# Side-chain substitutions in a minibinder against the acetolactate synthase small subunit

The starting design was a 63-residue minibinder modelled against the small subunit of acetolactate synthase from Flavobacterium. All structures and binding outcomes here were computed, and none was checked by experiment.

Target sequence: MKEQYTLTFYTEDQMGLVNKTAVIFSRRKISFESFNISLCEINSMYRFTIVVTETFETVRNLTLQIEKIIDVYKCYFSTNAEIVYTQTTLFKVLTHKVTNDSVQQLLQKHNPQYRSLERDYTIFEVTAQETEIDSLAKSLIENGLIELIKSPRIALIKSGKGLRDDFEDL

Starting binder sequence: GIKFTEEDRKNPLDLAYFLMAAIFYADNLLGENLTKEEAEAFVKEASEKGISPEELAEELAAQ

Predicted complex (target, then binder):
């Protein structure tokens, strides 16, 4: 049975791991739904966050393969229940539609941050669960939605002490 | 910023822009989440002072 999993791993060699990860995913014929690379709380350390929908066996084997790479410090996978996760989306909507009562009532439920105002369009940001963002996008299609862009998932595991303690024990 | 005038009140697209400007600038400069009714009052106050919603928000932020 396929389920959504979030893979997390850490490396100092960003481009090396981008290349190696792409090869591994390609050879295993695994598609990702989201792929994020950013600096983490440890200087010069990059955190990879990759979302897939696959069987437990497939994700376990993928994780073990990535963990064997010399420059990978830590590699684990998590169910949605084991993480805190979110997604940021920018919405571009016709300005005259945004001020409609029904649209304003809808937007107030999602705590938007207004980022750009023009005569013809307004851009606002919503950071929320992915299903909430999808629901909002659907409602805006007939209410002046011009375009949107979703960030990749960011996620932190609910348990553990983080990577910093592993380094400081040395 | 563009000032809201009496002729702007007659044009629905201009009114919508100034209402959104009130919402936008109150959020970004004052940290306030205006309702549409509050935005209408904000635009009215700016108009009475002969300034834009942006300018009104800037004045209030400086206080």
């Amino acid at each position: 049975m396929k389920e959504q999993y979030t893979l997390t791993f850490y490396t100092e060699d960003q481009m090396g791991l981008v290349n190696k990860t792409a090869v591994i995913f390609s050879r295993r014929k695994i598609s990702f739904e989201s792929f994020n690379i950013s600096l983490c709380e440890i200087n010069s350390m990059y955190r990879f966050t990759i979302v897939v929908t696959e069987t437990f066996e497939t994700v376990r084997n993928l994780t073990l393969q990535i963990e064997k790479i010399i420059d990978v410090y830590k590699c684990y996978f998590s169910t949605n229940a084991e993480i805190v996760y979110t997604q940021t989306t920018l919405f571009k909507v016709l300005t005259h539609k945004v001020t409609n009562d029904s649209v304003q009532q809808l937007l107030q439920k999602h705590n938007p941050q207004y980022r750009s105002l023009e005569r013809d369009y307004t851009i606002f940001e919503v950071t929320a669960q992915e299903t909430e963002i999808d629901s909002l996008a659907k409602s805006l299609i007939e209410n002046g939605l011009i375009e949107l862009i979703k960030s990749p998932r960011i996620a932190l595991i609910k348990s553990g002490k983080g990577l910093r303690d592993d380094f400081e024990d040395l | 910023g563009i000032k809201f005038t009496e002729e702007d009140r007659k044009n629905p697209l201009d009114l919508a822009y100034f209402l959104m400007a009130a919402i936008f600038y109150a959020d970004n400069l004052l940290g306030e989440n205006l309702t549409k009714e509050e935005a209408e009052a904000f635009v009215k106050e700016a108009s009475e002072k002969g300034i834009s919603p942006e300018e009104l928000a800037e004045e209030l932020a400086a206080q």

The binder's second helix supplied most of the interface. At one end, its L13 and A16 rested against target H96, Y17 lay along target L117, E118 and R119, and D14 formed a salt bridge with R119. In the middle, binder M20 nestled between a target helix and neighbouring strands, while I23 and F24 met target Y114. Farther along, binder D27 and N28 hydrogen-bonded to the Y114 backbone. From the third helix, K36 reached target T99 and D101.

Each variant was made from the best design so far, the incumbent, and compared with it.

1. Judged against the starting design, I23A with N33S conferred greatly diminished predicted binding. Binder I23 had leaned on target Y114, while loop residue N33 only grazed target Q108. The variant could not be placed reliably. Lost hydrophobic contact at position 23 was a plausible cause, but the substitutions were not tested separately.

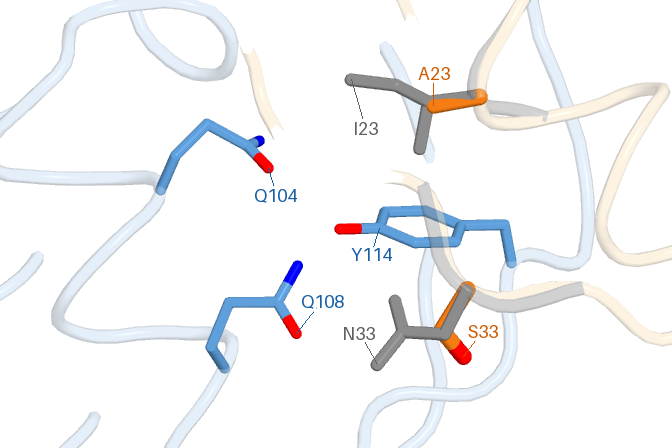
I23A and N33S laid onto the earlier design's pose, with old side chains gray, new ones orange, and target Q104, Q108 and Y114 blue. Each close-up shows one of several predicted models, with close polar atoms joined by dashes; the description keeps to bonds found in a majority of the models.

2. I2D with M20L left the design a far weaker predicted binder, with no dependable binding geometry. Binder I2 had merely brushed target R119, whereas M20 had fitted among target T95, V98, T99, Y114, L117 and T122. That made the exchange of flexible methionine for branched leucine the likelier cause.

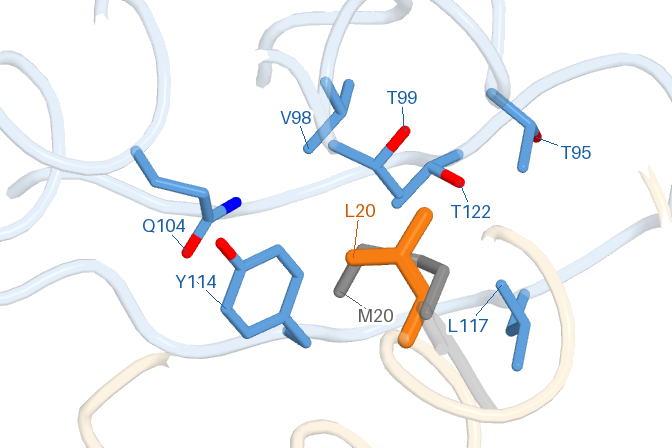
M20L among target T95, V98, T99, Q104, Y114, L117 and T122.

3. When I2E was applied, predicted binding went up. Glutamate turned the binder loop's glancing contact with target R119 into a salt bridge, although binder K36 lost its hydrogen bond to the target T99 backbone. A negative charge probably suited the arginine better than a hydrocarbon did. This variant became the incumbent.

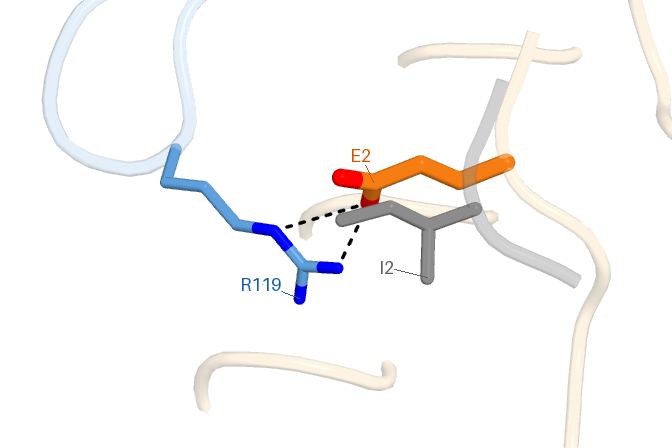
I2E beside target R119.

4. Relative to the incumbent, A21W with F24L gave sharply diminished predicted binding. Binder A21 had scarcely reached target L117, while F24 had covered the target strand from Y114 to L117. No convincing placement emerged, so crowding by tryptophan, loss of the phenyl ring, or both could have been responsible.

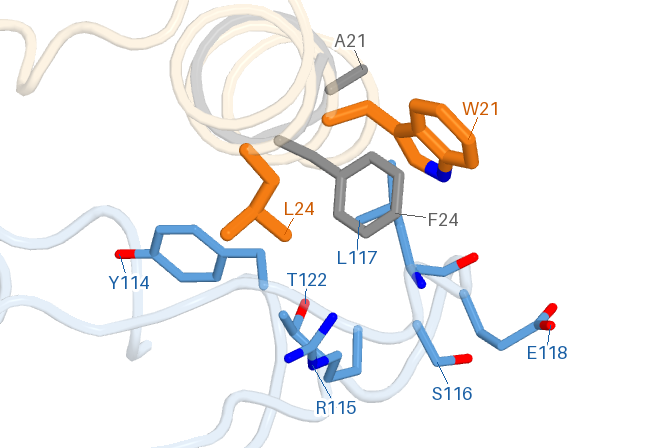
A21W and F24L laid onto the earlier design's pose, with target Y114, R115, S116, L117, E118 and T122.

5. D14A left the design about as good a binder in the prediction. Alanine gave up the salt bridge to target R119 and kept only a faint contact. The bridge seemed dispensable, perhaps because binder E2 could pair with the same arginine. The incumbent kept D14.

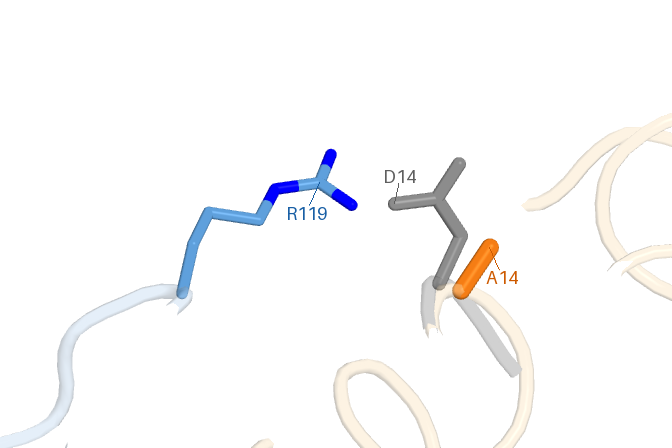
D14A beside target R119.

6. With M20W applied, predicted binding fell steeply. Binder M20 had occupied the pocket lined by target T95, V98, T99, Y114, L117 and T122, and the tryptophan variant found no reliable fit. The rigid indole was probably too bulky, suggesting that shape mattered here as well as hydrophobicity.

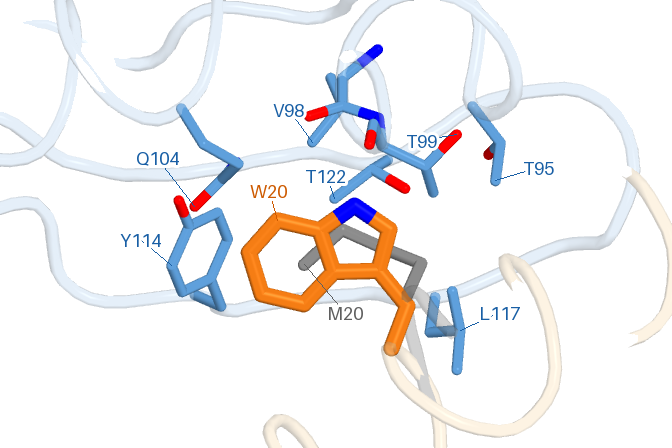
M20W among target T95, V98, T99, Q104, Y114, L117 and T122.

7. Judged against the incumbent, D27Q conferred greatly improved predicted binding. Glutamine kept aspartate's backbone hydrogen bond and packing with target Y114, added a hydrogen bond to the target P112 backbone, and lay against Q113. Binder K36 also regained its bond to target T99. Longer reach and an amide that both donates and accepts hydrogen bonds likely suited this exposed backbone. D27Q was carried forward with I2E.

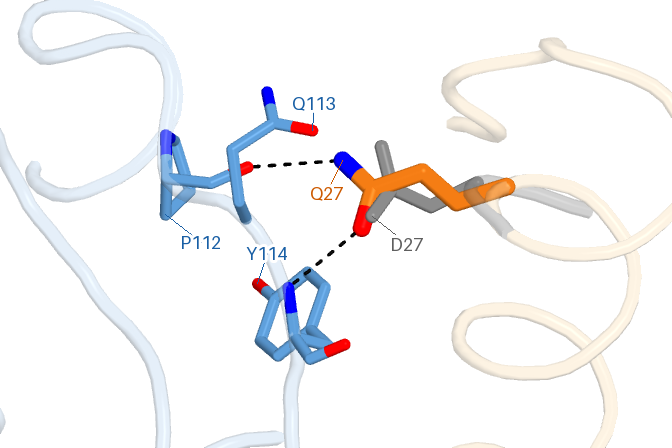
D27Q alongside target P112, Q113 and Y114.

8. M20I with Q27H made the design a much weaker predicted binder, whose position on the target was uncertain. Branched isoleucine may have fitted the methionine's pocket poorly, and histidine may have missed glutamine's bonds to target P112 and Y114. Their effects could not be separated.

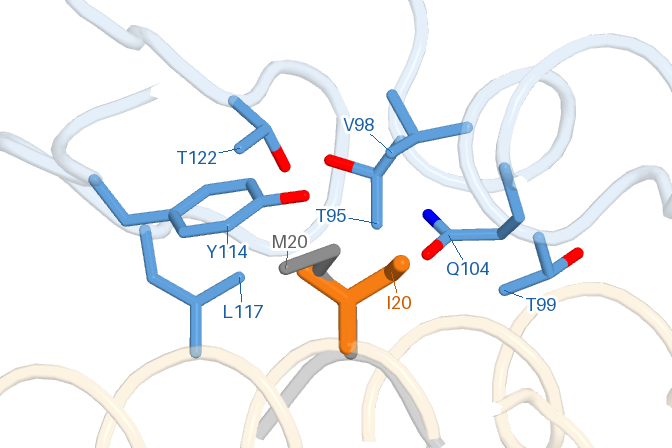
M20I among target T95, V98, T99, Q104, Y114, L117 and T122.

9. When F18Q was applied, predicted binding stayed roughly flat. Binder F18 had only skimmed target R119, and glutamine made no lasting target contact. The salt bridge from binder E2 to R119 also disappeared, a caution against treating that pairing as essential. The incumbent was retained.

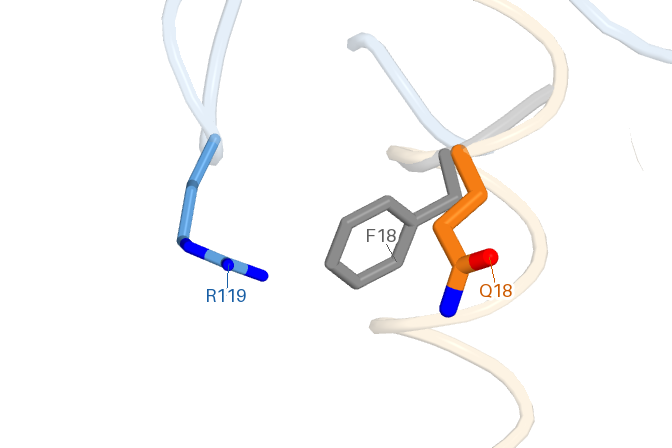
F18Q near target R119.

10. Compared with the incumbent, D14E conferred no appreciable change in predicted binding. Both acids formed a salt bridge with target R119, whose flexible side chain presumably accommodated either length. The substitution was not kept.

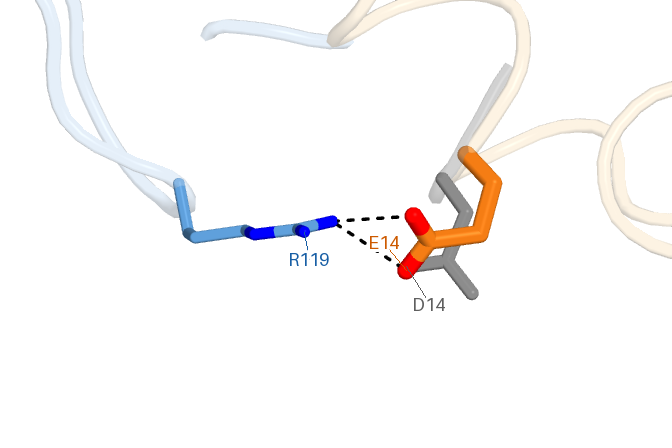
D14E beside target R119.

11. A21L left predicted binding strength about equal. Leucine settled against target L117, which alanine had hardly reached, but binder M20 lost its packing with target T122. The gain and loss may have cancelled, and A21 stayed.

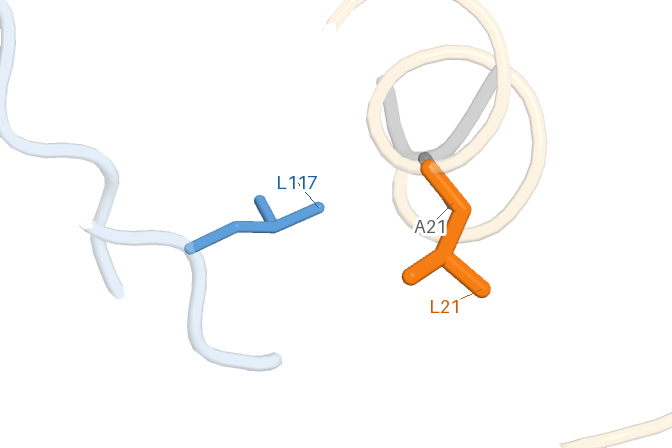
A21L beside target L117.

12. With Y17D and Q27N applied together, predicted binding dropped sharply, and no trustworthy complex emerged. Aspartate removed the ring that had lain along target L117, E118 and R119, and may have been repelled by E118. Asparagine shortened the amide side chain that had reached target P112 and Y114. Either could have contributed.

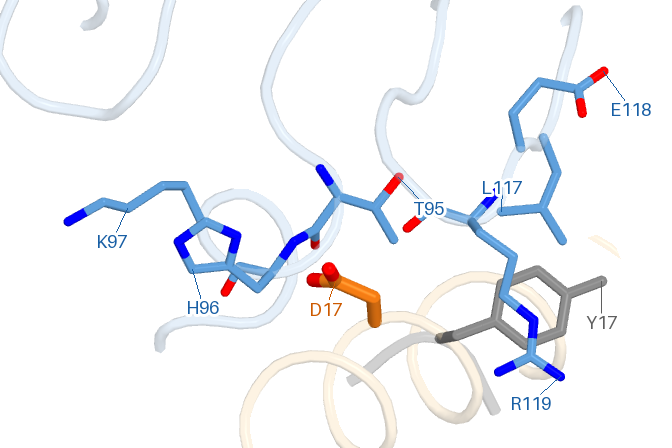
Y17D laid onto the earlier design's pose, with target T95, H96, K97, L117, E118 and R119.

13. Judged against the incumbent, Y17F conferred essentially unchanged predicted binding. Phenylalanine covered target L117, E118 and R119 as tyrosine had, implying that the hydroxyl added little. The binder kept Y17.

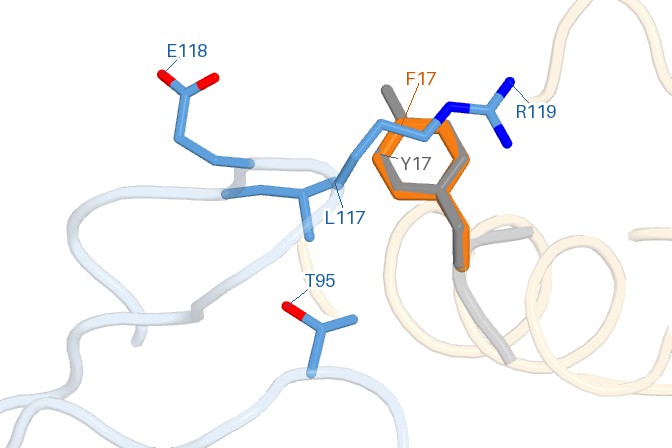
Y17F with target T95, L117, E118 and R119.

14. F18L left the design a comparable predicted binder. The marginal contact with target R119 vanished and leucine made no steady replacement, consistent with a position on the fringe of the interface. The incumbent stood.

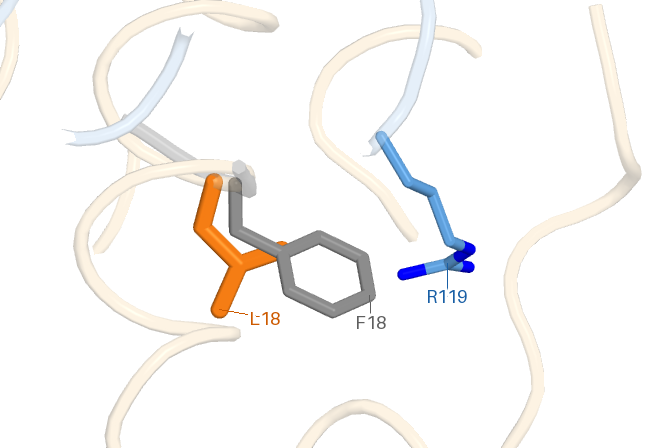
F18L near target R119.

15. When L13E and L19I were applied, predicted binding went up. Binder E13 rested on target H96 as leucine had, while I19 packed against target T99, which L19 had only brushed. Closer packing at position 19 or a more polar neighbour for the histidine might have helped, but neither was isolated. Both substitutions entered the incumbent.

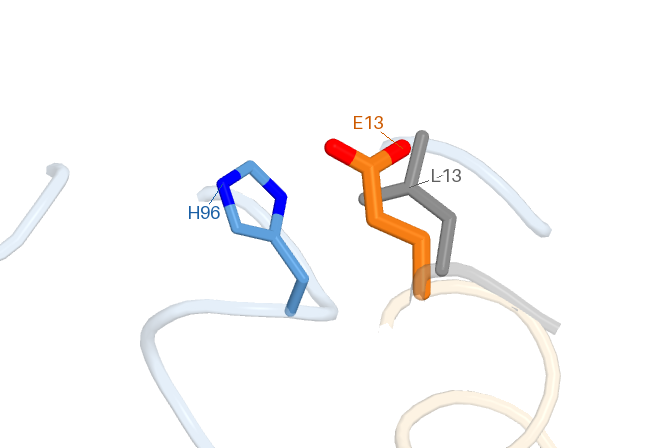
L13E beside target H96.

16. Against this new incumbent, Y17F conferred little change in predicted binding. Either ring again lay along target L117, E118 and R119, supporting the inference that the aromatic surface did the work. Tyrosine was retained.

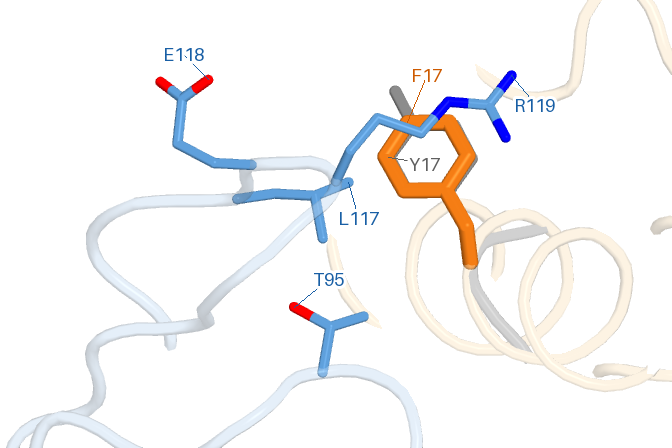
Y17F alongside target T95, L117, E118 and R119.

17. Q27T left the design a weaker predicted binder. Threonine leaned on target Y114 but lacked glutamine's backbone hydrogen bonds to P112 and Y114, probably for want of reach. Contacts also shifted elsewhere: binder I23 and N33 met target Q104 and Q108, respectively, and binder K36 traded its hydrogen bond to target T99 for one to D101. Binder E13 lost its packing with target H96, as did binder A16 with T99.

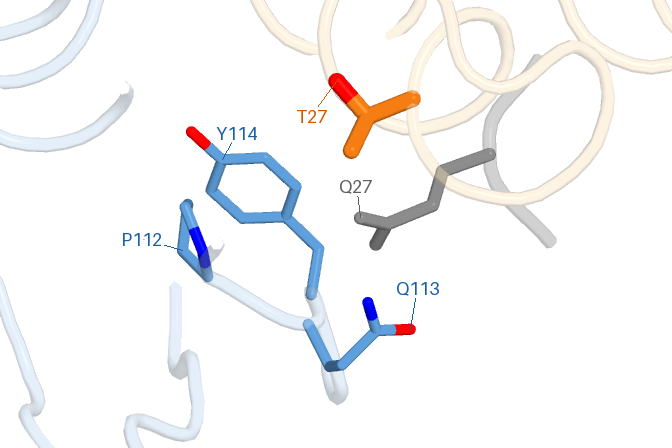
Q27T alongside target P112, Q113 and Y114.

18. With F24L applied alone, predicted binding went down. Leucine kept contact with target Y114 and S116 but lost R115 and L117, and binder M20 no longer packed against target T122. The smaller side chain apparently could not span the strand as the flat ring had.

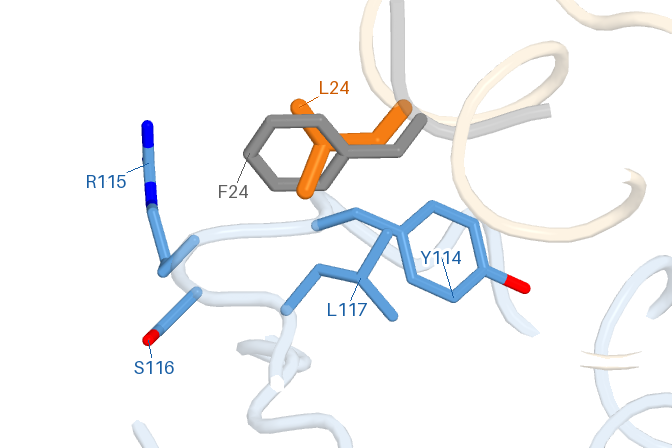
F24L against target Y114, R115, S116 and L117.

19. Judged against the incumbent, F18L conferred about the same predicted binding. The light touch on target R119 was again lost. Binder D8 gained a salt bridge to R119 and binder K36 settled against target T99, but these contacts brought no evident benefit, and the substitution was not kept.

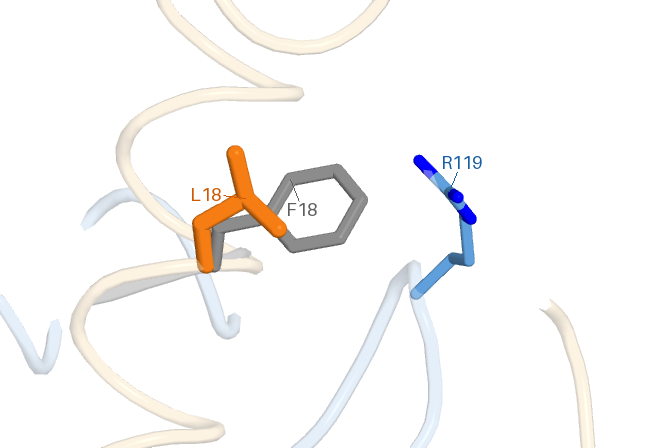
F18L with target R119.

The best design overall was variant 15, carrying I2E, L13E, L19I and D27Q. Its interface was modelled with confidence, and it was predicted to bind far better than the start.

Final binder sequence: GEKFTEEDRKNPEDLAYFIMAAIFYAQNLLGENLTKEEAEAFVKEASEKGISPEELAEELAAQ

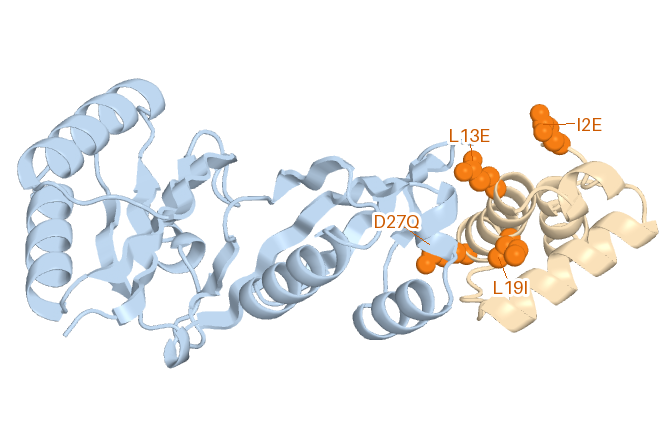
The whole final complex, with the target pale blue, the binder pale orange, and side chains that differ from the start as orange spheres.

Against this target, the predictions favored a helix with a closely fitted hydrophobic centre and polar flanks. At the centre, they favored flexible methionine at binder position 20, phenylalanine at 24 across the target strand, and either tyrosine or phenylalanine at 17. Isoleucines at 19 and 23 added packing, though each was changed only alongside another residue.

On one flank, glutamine at binder position 27 gave the largest predicted gain, bonding to the backbone of target P112 and Y114. Binder N28 and K36 supplied further polar contacts but were never varied. On the other flank, glutamate at position 2 was favored near target R119, while binder positions 14 and 18 tolerated every replacement tried.

The predictions argued against tryptophan at binder position 20, leucine at 24, and short aspartate or threonine at 27. Paired substitutions also gave grounds for caution about branched side chains at 20, aspartate at 17, tryptophan at 21, alanine at 23, and histidine or asparagine at 27.